Scientist: The target is chloroplastic GCN5-related N-acetyltransferase 10 (GNAT10) from Arabidopsis thaliana: CASTESLTSLTQNNAAEIELKYLVSQHGWDVRRLNRDDEDEIRRVSLVQAEAFHIPLALFDDFFFMFFQAEVLSALLYKLKNSPPDRYACLVAEQTSETETLSSSSVVGVVDVTAQTESSVLRYFPGVEEYLYVSGLAVSKSQRRKKMASTLLKACDVLCYLWGFKLLALRAYEDDAAARNLYSNAGYSVVETDPLWTSTWIGRKRRVLMSKRFS

The starting minibinder is: DPEARELAWEALELMLEGEFEEALEILDEAIKINPENAKAYLRKGLVLALMGRHDEAVRAFERAVEVAPTDPLAKLALEIAKEALE

The two are predicted to dock like this:
Amino acid sequence: CASTESLTSLTQNNAAEIELKYLVSQHGWDVRRLNRDDEDEIRRVSLVQAEAFHIPLALFDDFFFMFFQAEVLSALLYKLKNSPPDRYACLVAEQTSETETLSSSSVVGVVDVTAQTESSVLRYFPGVEEYLYVSGLAVSKSQRRKKMASTLLKACDVLCYLWGFKLLALRAYEDDAAARNLYSNAGYSVVETDPLWTSTWIGRKRRVLMSKRFS
Amino acid sequence: DPEARELAWEALELMLEGEFEEALEILDEAIKINPENAKAYLRKGLVLALMGRHDEAVRAFERAVEVAPTDPLAKLALEIAKEALE
């Protein structure tokens, strides 16, 4: 497996080290950045993102799902085009190939990482001016999806280090115990729960702000 | 209109984070800026359908067809939304 130190050398822009593109390889999963020049990969990622949307697909017919996926794709393309490469990354997970000559495995897991300065987060971290926000963690169904998700989260740690940030933040739904356990096991701690009245008053599910700090 | 385009992208991001009511507010603002923006009406219809507000989704798709009567996406979206309502 590639070490964190070899991934750090990739940020020094050495051409030979650019060929070592995986941020994390563990538990049978390889995590790297989305290849922005690969239209098929971008479309595959948008499908993984759309399929992971929490509203049941049974509420859509095929047309509205395709329409929704097209909107997801548009948002991904917009972020790739308009974000500096050290302030946004879409991370993709694929199964580690046992043979080089077989077709590359398709992308089966994704997560977005975005540099942010939102006061709704920063008010809890005096002296921190910006953080990396983790969002859109989506994994295709498989018996190993907890290991895939944990590997994606480890890659977020690597980016946090490589980009020089000290804080990772995310939000999880309060009633999603599996997600909260996943993030807690990855080193995230609860910071703030949305006020109860916002979920009961306007019908929104409550979310928990969680963070991971690096020294 | 650059301002309406910015609002449309903000609404899409809110929709993808599940902030549907906020997305609708932003889409309504985009529509006020440019009432001829068929894509804003289409996105509004999609958000309303995601929320299960199907009669409102039909009305938003009807507005999209009025604004862009030759847009096959708007016509198809309206047709399918009406069938789902029935």

All structures and binding effects here come from computation rather than measurement.

What does Leu16Ser + Leu46Ile do to the binder?

Colleague: It is predicted to bind worse, so the starting design remains the parent. In helix 1, serine keeps leucine's contact with target Val72 but loses Phe68. In helix 3, isoleucine still meets target Phe64, Phe67 and Phe68. Less hydrophobic coverage may be the cost, though neither substitution is isolated.

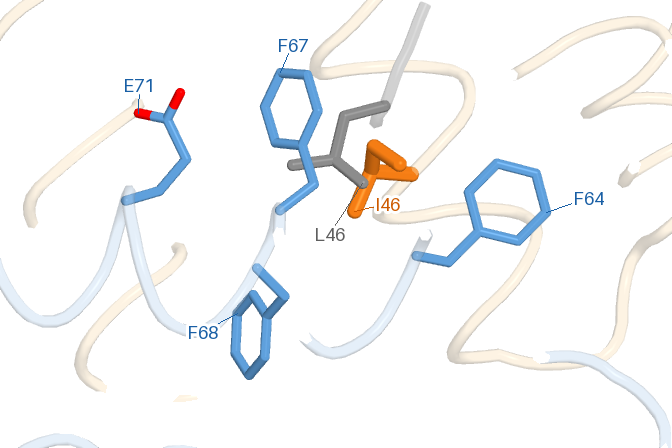
Leu46Ile beside target Phe64, Phe67 and Phe68, with the old side chain gray, the new one orange and target residues blue. Only one of the repeated predictions is pictured each time, with dashes for its possible hydrogen bonds; only those that persist from model to model count as bonds in the text.

Scientist: What about Leu16Lys?

Colleague: Predicted affinity is higher, and this becomes the parent. Lysine leaves target Phe68, keeps Val72, reaches Gln49 and Ala75, and forms a salt bridge with Asp112. Its long hydrocarbon stem and charged tip plausibly suit this mixed surface. Binder Glu13 also gains a salt bridge to target Lys79.

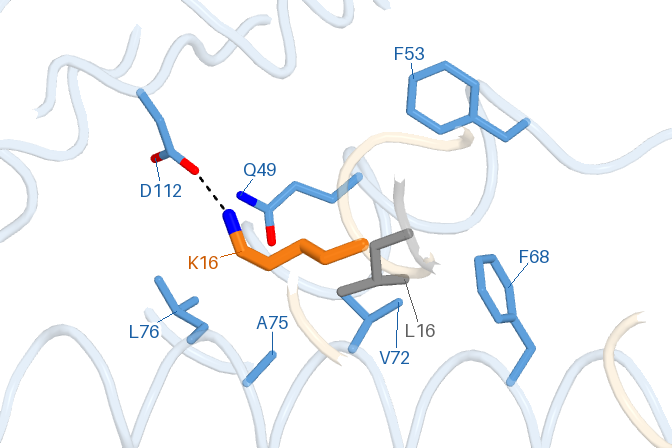
Leu16Lys among target Gln49, Val72, Ala75 and Asp112.

Scientist: And Lys16Ser + Glu17Leu?

Colleague: The pair is predicted to be tolerated, without gain, so the parent stays. Serine retains only target Val72, giving up the Asp112 salt bridge. Leucine cannot make glutamate's hydrogen bond to target Ser135, but rests against Asp112, Ser135 and Gly136, which may compensate.

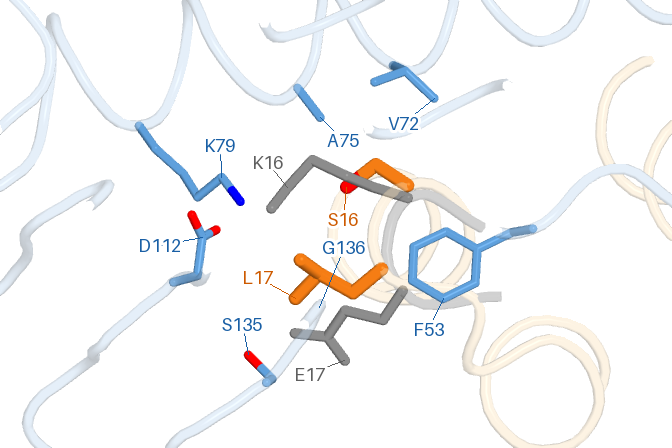
Lys16Ser + Glu17Leu near target Val72, Asp112, Ser135 and Gly136.

Scientist: How does Lys16Met fare?

Colleague: The modelled interaction gets weaker, and the parent keeps lysine. Methionine touches target Phe53 and Val72, but loses Gln49 and Ala75 and has no charge to pair with Asp112. Length alone apparently cannot replace what lysine offers.

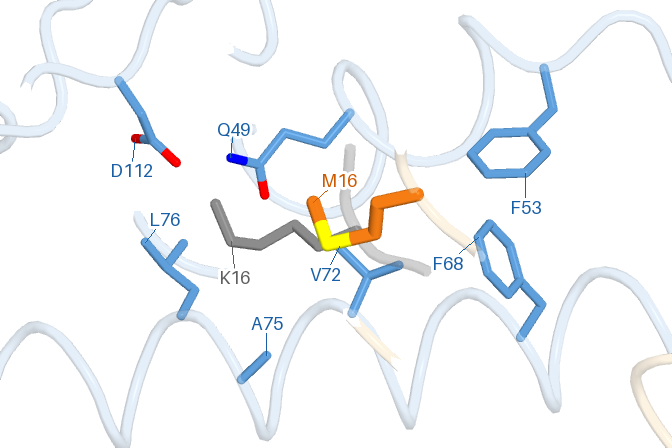
Lys16Met with target Phe53, Val72 and Asp112.

Scientist: What happens with Lys16Ser + Glu17Arg?

Colleague: This candidate is predicted to bind slightly better and becomes the parent. Serine again keeps just target Val72, while arginine lies against target Ser135 without the former hydrogen bond. Binder Leu12 picks up target Ser74, but several polar links disappear, so the contacts do not readily explain the gain.

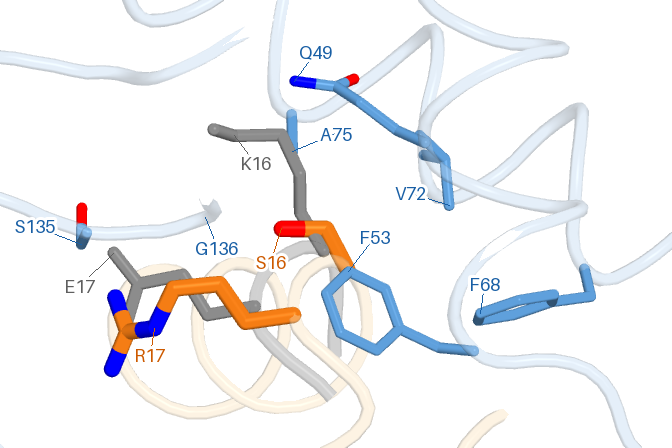
Lys16Ser + Glu17Arg beside target Val72, Ser135 and Gly136.

Scientist: In helix 5, what about Ala77Val + Ile80Lys + Ala84Trp?

Colleague: Predicted affinity is about the same, and none is carried forward. Valine adds target Phe64 to its Phe63 contact. Lysine trades target Phe60 for a salt bridge with Asp61. Tryptophan extends beyond target Phe60 to Phe64 and Leu59, hydrogen bonding to the latter's backbone. However, binder Leu46 and Ala49 lose target Phe64, perhaps offsetting these additions.

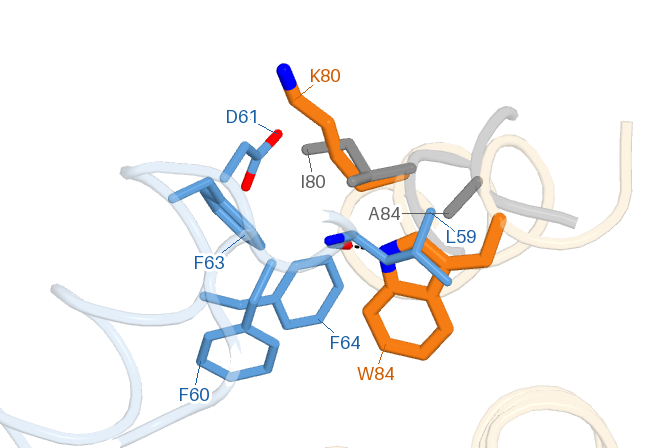
Ile80Lys + Ala84Trp with target Leu59, Phe60, Asp61, Phe63 and Phe64.

Scientist: What does Arg17Met do?

Colleague: It is predicted to be damaging, so arginine stays. Where arginine rests against target Ser135, methionine only grazes that residue and Phe53. A nonpolar side chain making such loose contact may contribute less here.

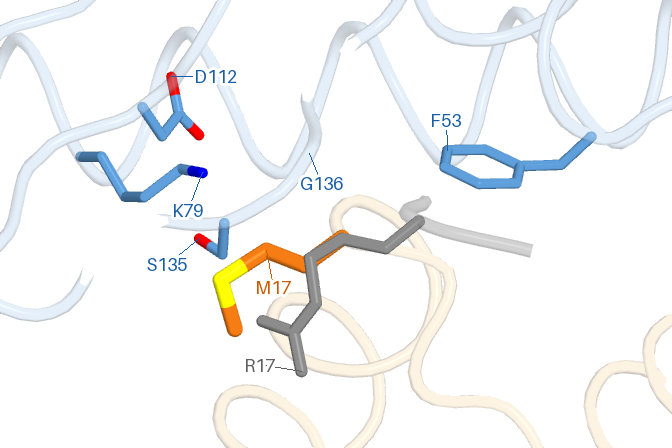
Arg17Met near target Phe53 and Ser135.

Scientist: And Arg17Glu + Leu50Met?

Colleague: The modelled interaction is essentially unchanged, and the parent stands. Glutamate gains a salt bridge with target Lys79 and a hydrogen bond to Ser135, but approaches the negatively charged Asp112, so attraction and repulsion may cancel. Methionine simply preserves leucine's contact with target Phe68.

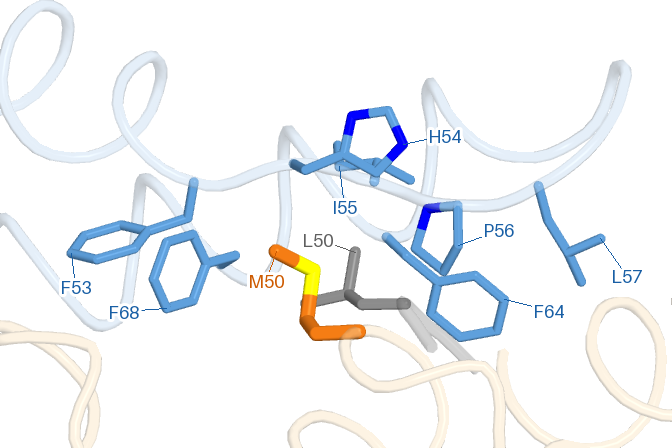
Leu50Met beside target Ile55, Phe64 and Phe68.

Scientist: How about Ser16Asn + Arg17Glu?

Colleague: Predicted affinity is far lower, and the pair is dropped. Serine's contact with target Val72 gives way to asparagine merely brushing Gln49, Phe53 and Val72. Glutamate hydrogen bonds to target Ser135, this time without the Lys79 bridge. Since the previous candidate tolerates glutamate, a poorly fitting polar amide is the likelier problem, though asparagine is not tested alone.

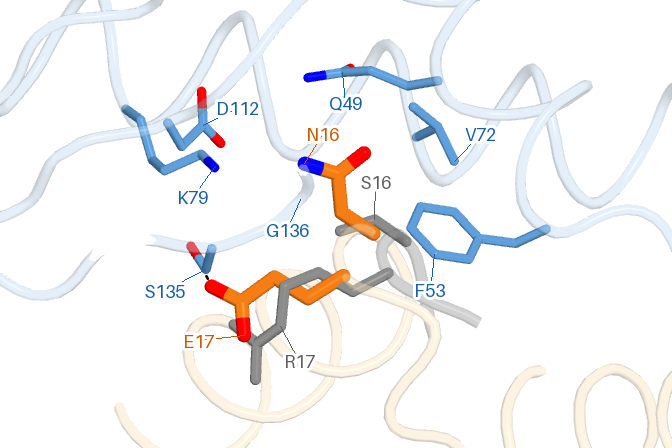
Ser16Asn + Arg17Glu among target Gln49, Phe53, Val72 and Ser135.

Scientist: What comes of Met15Leu + Ile26Lys + Ala84Leu + Leu85Lys?

Colleague: The combination is predicted to be advantageous, and all four enter the parent. Binder position 15 shifts from target Glu71 to Phe68, a natural partner for leucine. At binder position 84, alanine reaches only target Phe60, whereas leucine also covers Leu57, Leu59 and Phe64. Binder positions 26 and 85 make no lasting target contact before or after. Better hydrophobic packing is a reasonable explanation, but no single substitution can take the credit.

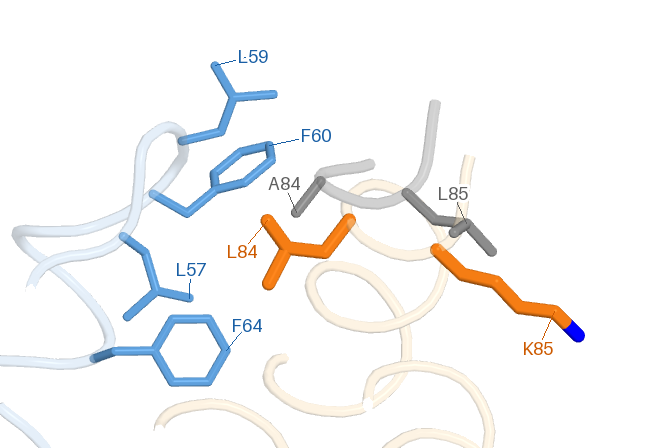
Ala84Leu + Leu85Lys with target Leu57, Leu59, Phe60 and Phe64.

Scientist: What about Glu13Arg?

Colleague: It is predicted to be tolerated, with no advantage, so glutamate remains. Arginine loses the contact with target Lys79 and finds no stable partner. Elsewhere, binder Glu19 gains links to target Tyr173 and Arg204 while binder Arg17 loses target Ser135 and Gly136, possibly an even exchange.

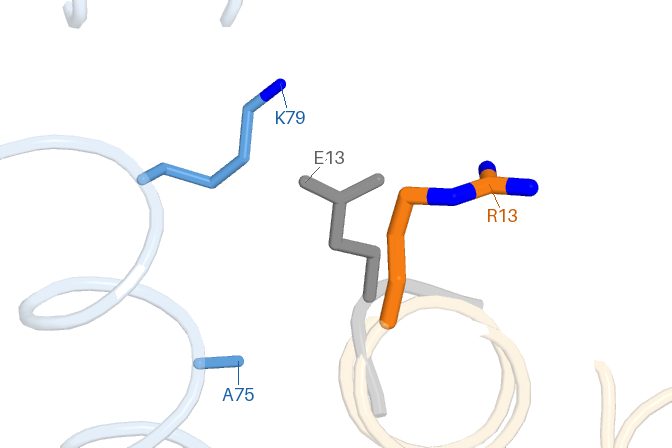
Glu13Arg near target Ala75 and Lys79.

Scientist: And Leu76Tyr?

Colleague: Predicted affinity hardly moves, and the parent keeps leucine. Both side chains lean on target Phe63, so the aromatic ring seems to add little to the contact already there.

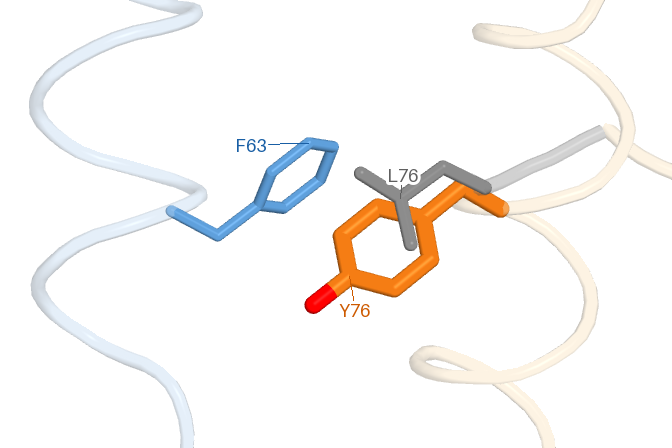
Leu76Tyr beside target Phe63.

Scientist: How does Phe20Ser + Leu42Tyr fare?

Colleague: This candidate is predicted to bind far worse and is set aside. In the parent, binder Phe20 meets target Ile55 and Phe68, and binder Leu42 meets target Phe67. The altered binder cannot be placed reliably, so its contacts are unknown. Removing a large hydrophobic ring, crowding the interface with tyrosine, or both could be responsible.

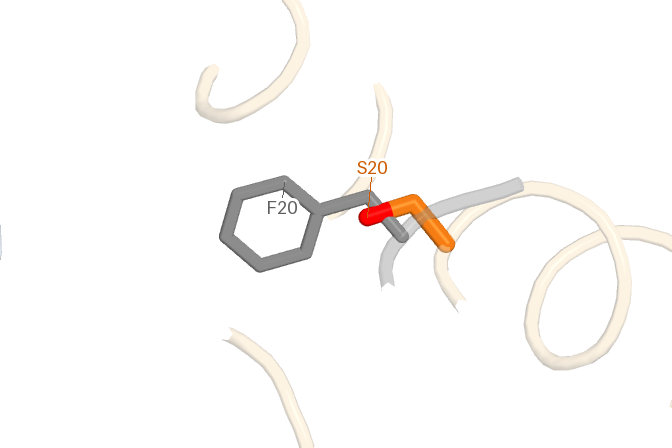
Phe20Ser with the old binder laid onto the new pose and no target residue close enough to draw.

Scientist: What does Arg17Glu + Leu76Tyr do?

Colleague: The modelled interaction probably gets weaker, so the parent is retained. Arginine's contacts with target Ser135 and Gly136 are replaced by glutamate skimming Phe53 and Ser135, while tyrosine keeps target Phe63. Because Leu76Tyr alone is neutral, any loss more likely comes from Arg17Glu.

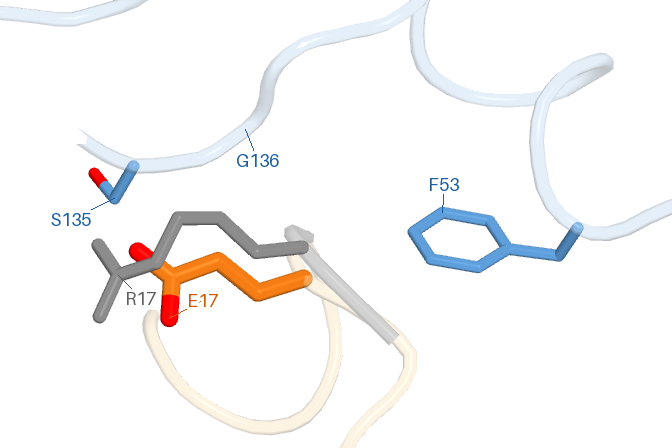
Arg17Glu near target Phe53, Ser135 and Gly136.

Scientist: Which design is best overall?

Colleague: The one carrying Met15Leu + Leu16Ser + Glu17Arg + Ile26Lys + Ala84Leu + Leu85Lys. It is predicted to bind far better than the start, with a confidently modelled interface. Its sequence is: DPEARELAWEALELLSRGEFEEALEKLDEAIKINPENAKAYLRKGLVLALMGRHDEAVRAFERAVEVAPTDPLAKLALEIAKELKE

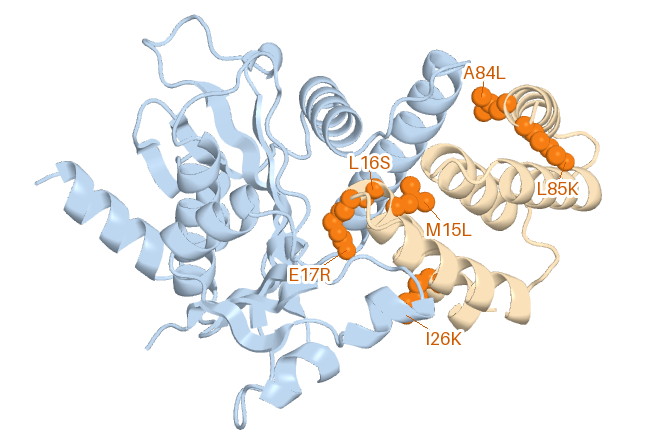
The whole final complex, with the target pale blue, the binder pale orange and side chains that differ from the start as orange spheres.

Scientist: So what does this target want from a binder?

Colleague: The predictions favor broad hydrophobic coverage of target Phe60, Phe63, Phe64, Phe67 and Phe68. Binder Leu15, Phe20, Leu42, Leu46, Leu50, Phe61, Leu73, Leu76 and Ile80 supply much of it, and Leu84 extends it along the target's loop. Salt bridges accompany that core, from binder Arg43 to target Glu71 and from binder Glu19, Glu22 and Glu25 to target Arg204 or Arg207, although no substitution tests them directly.

At binder position 16, the predictions favor lysine reaching target Asp112, or slightly more, a small serine accompanied by Arg17. They disfavor methionine at either position, and especially Ser16Asn + Arg17Glu and Phe20Ser + Leu42Tyr. Extra bulk is no guarantee, since neither Tyr76 nor the combination containing Trp84 improves the binder's predicted affinity.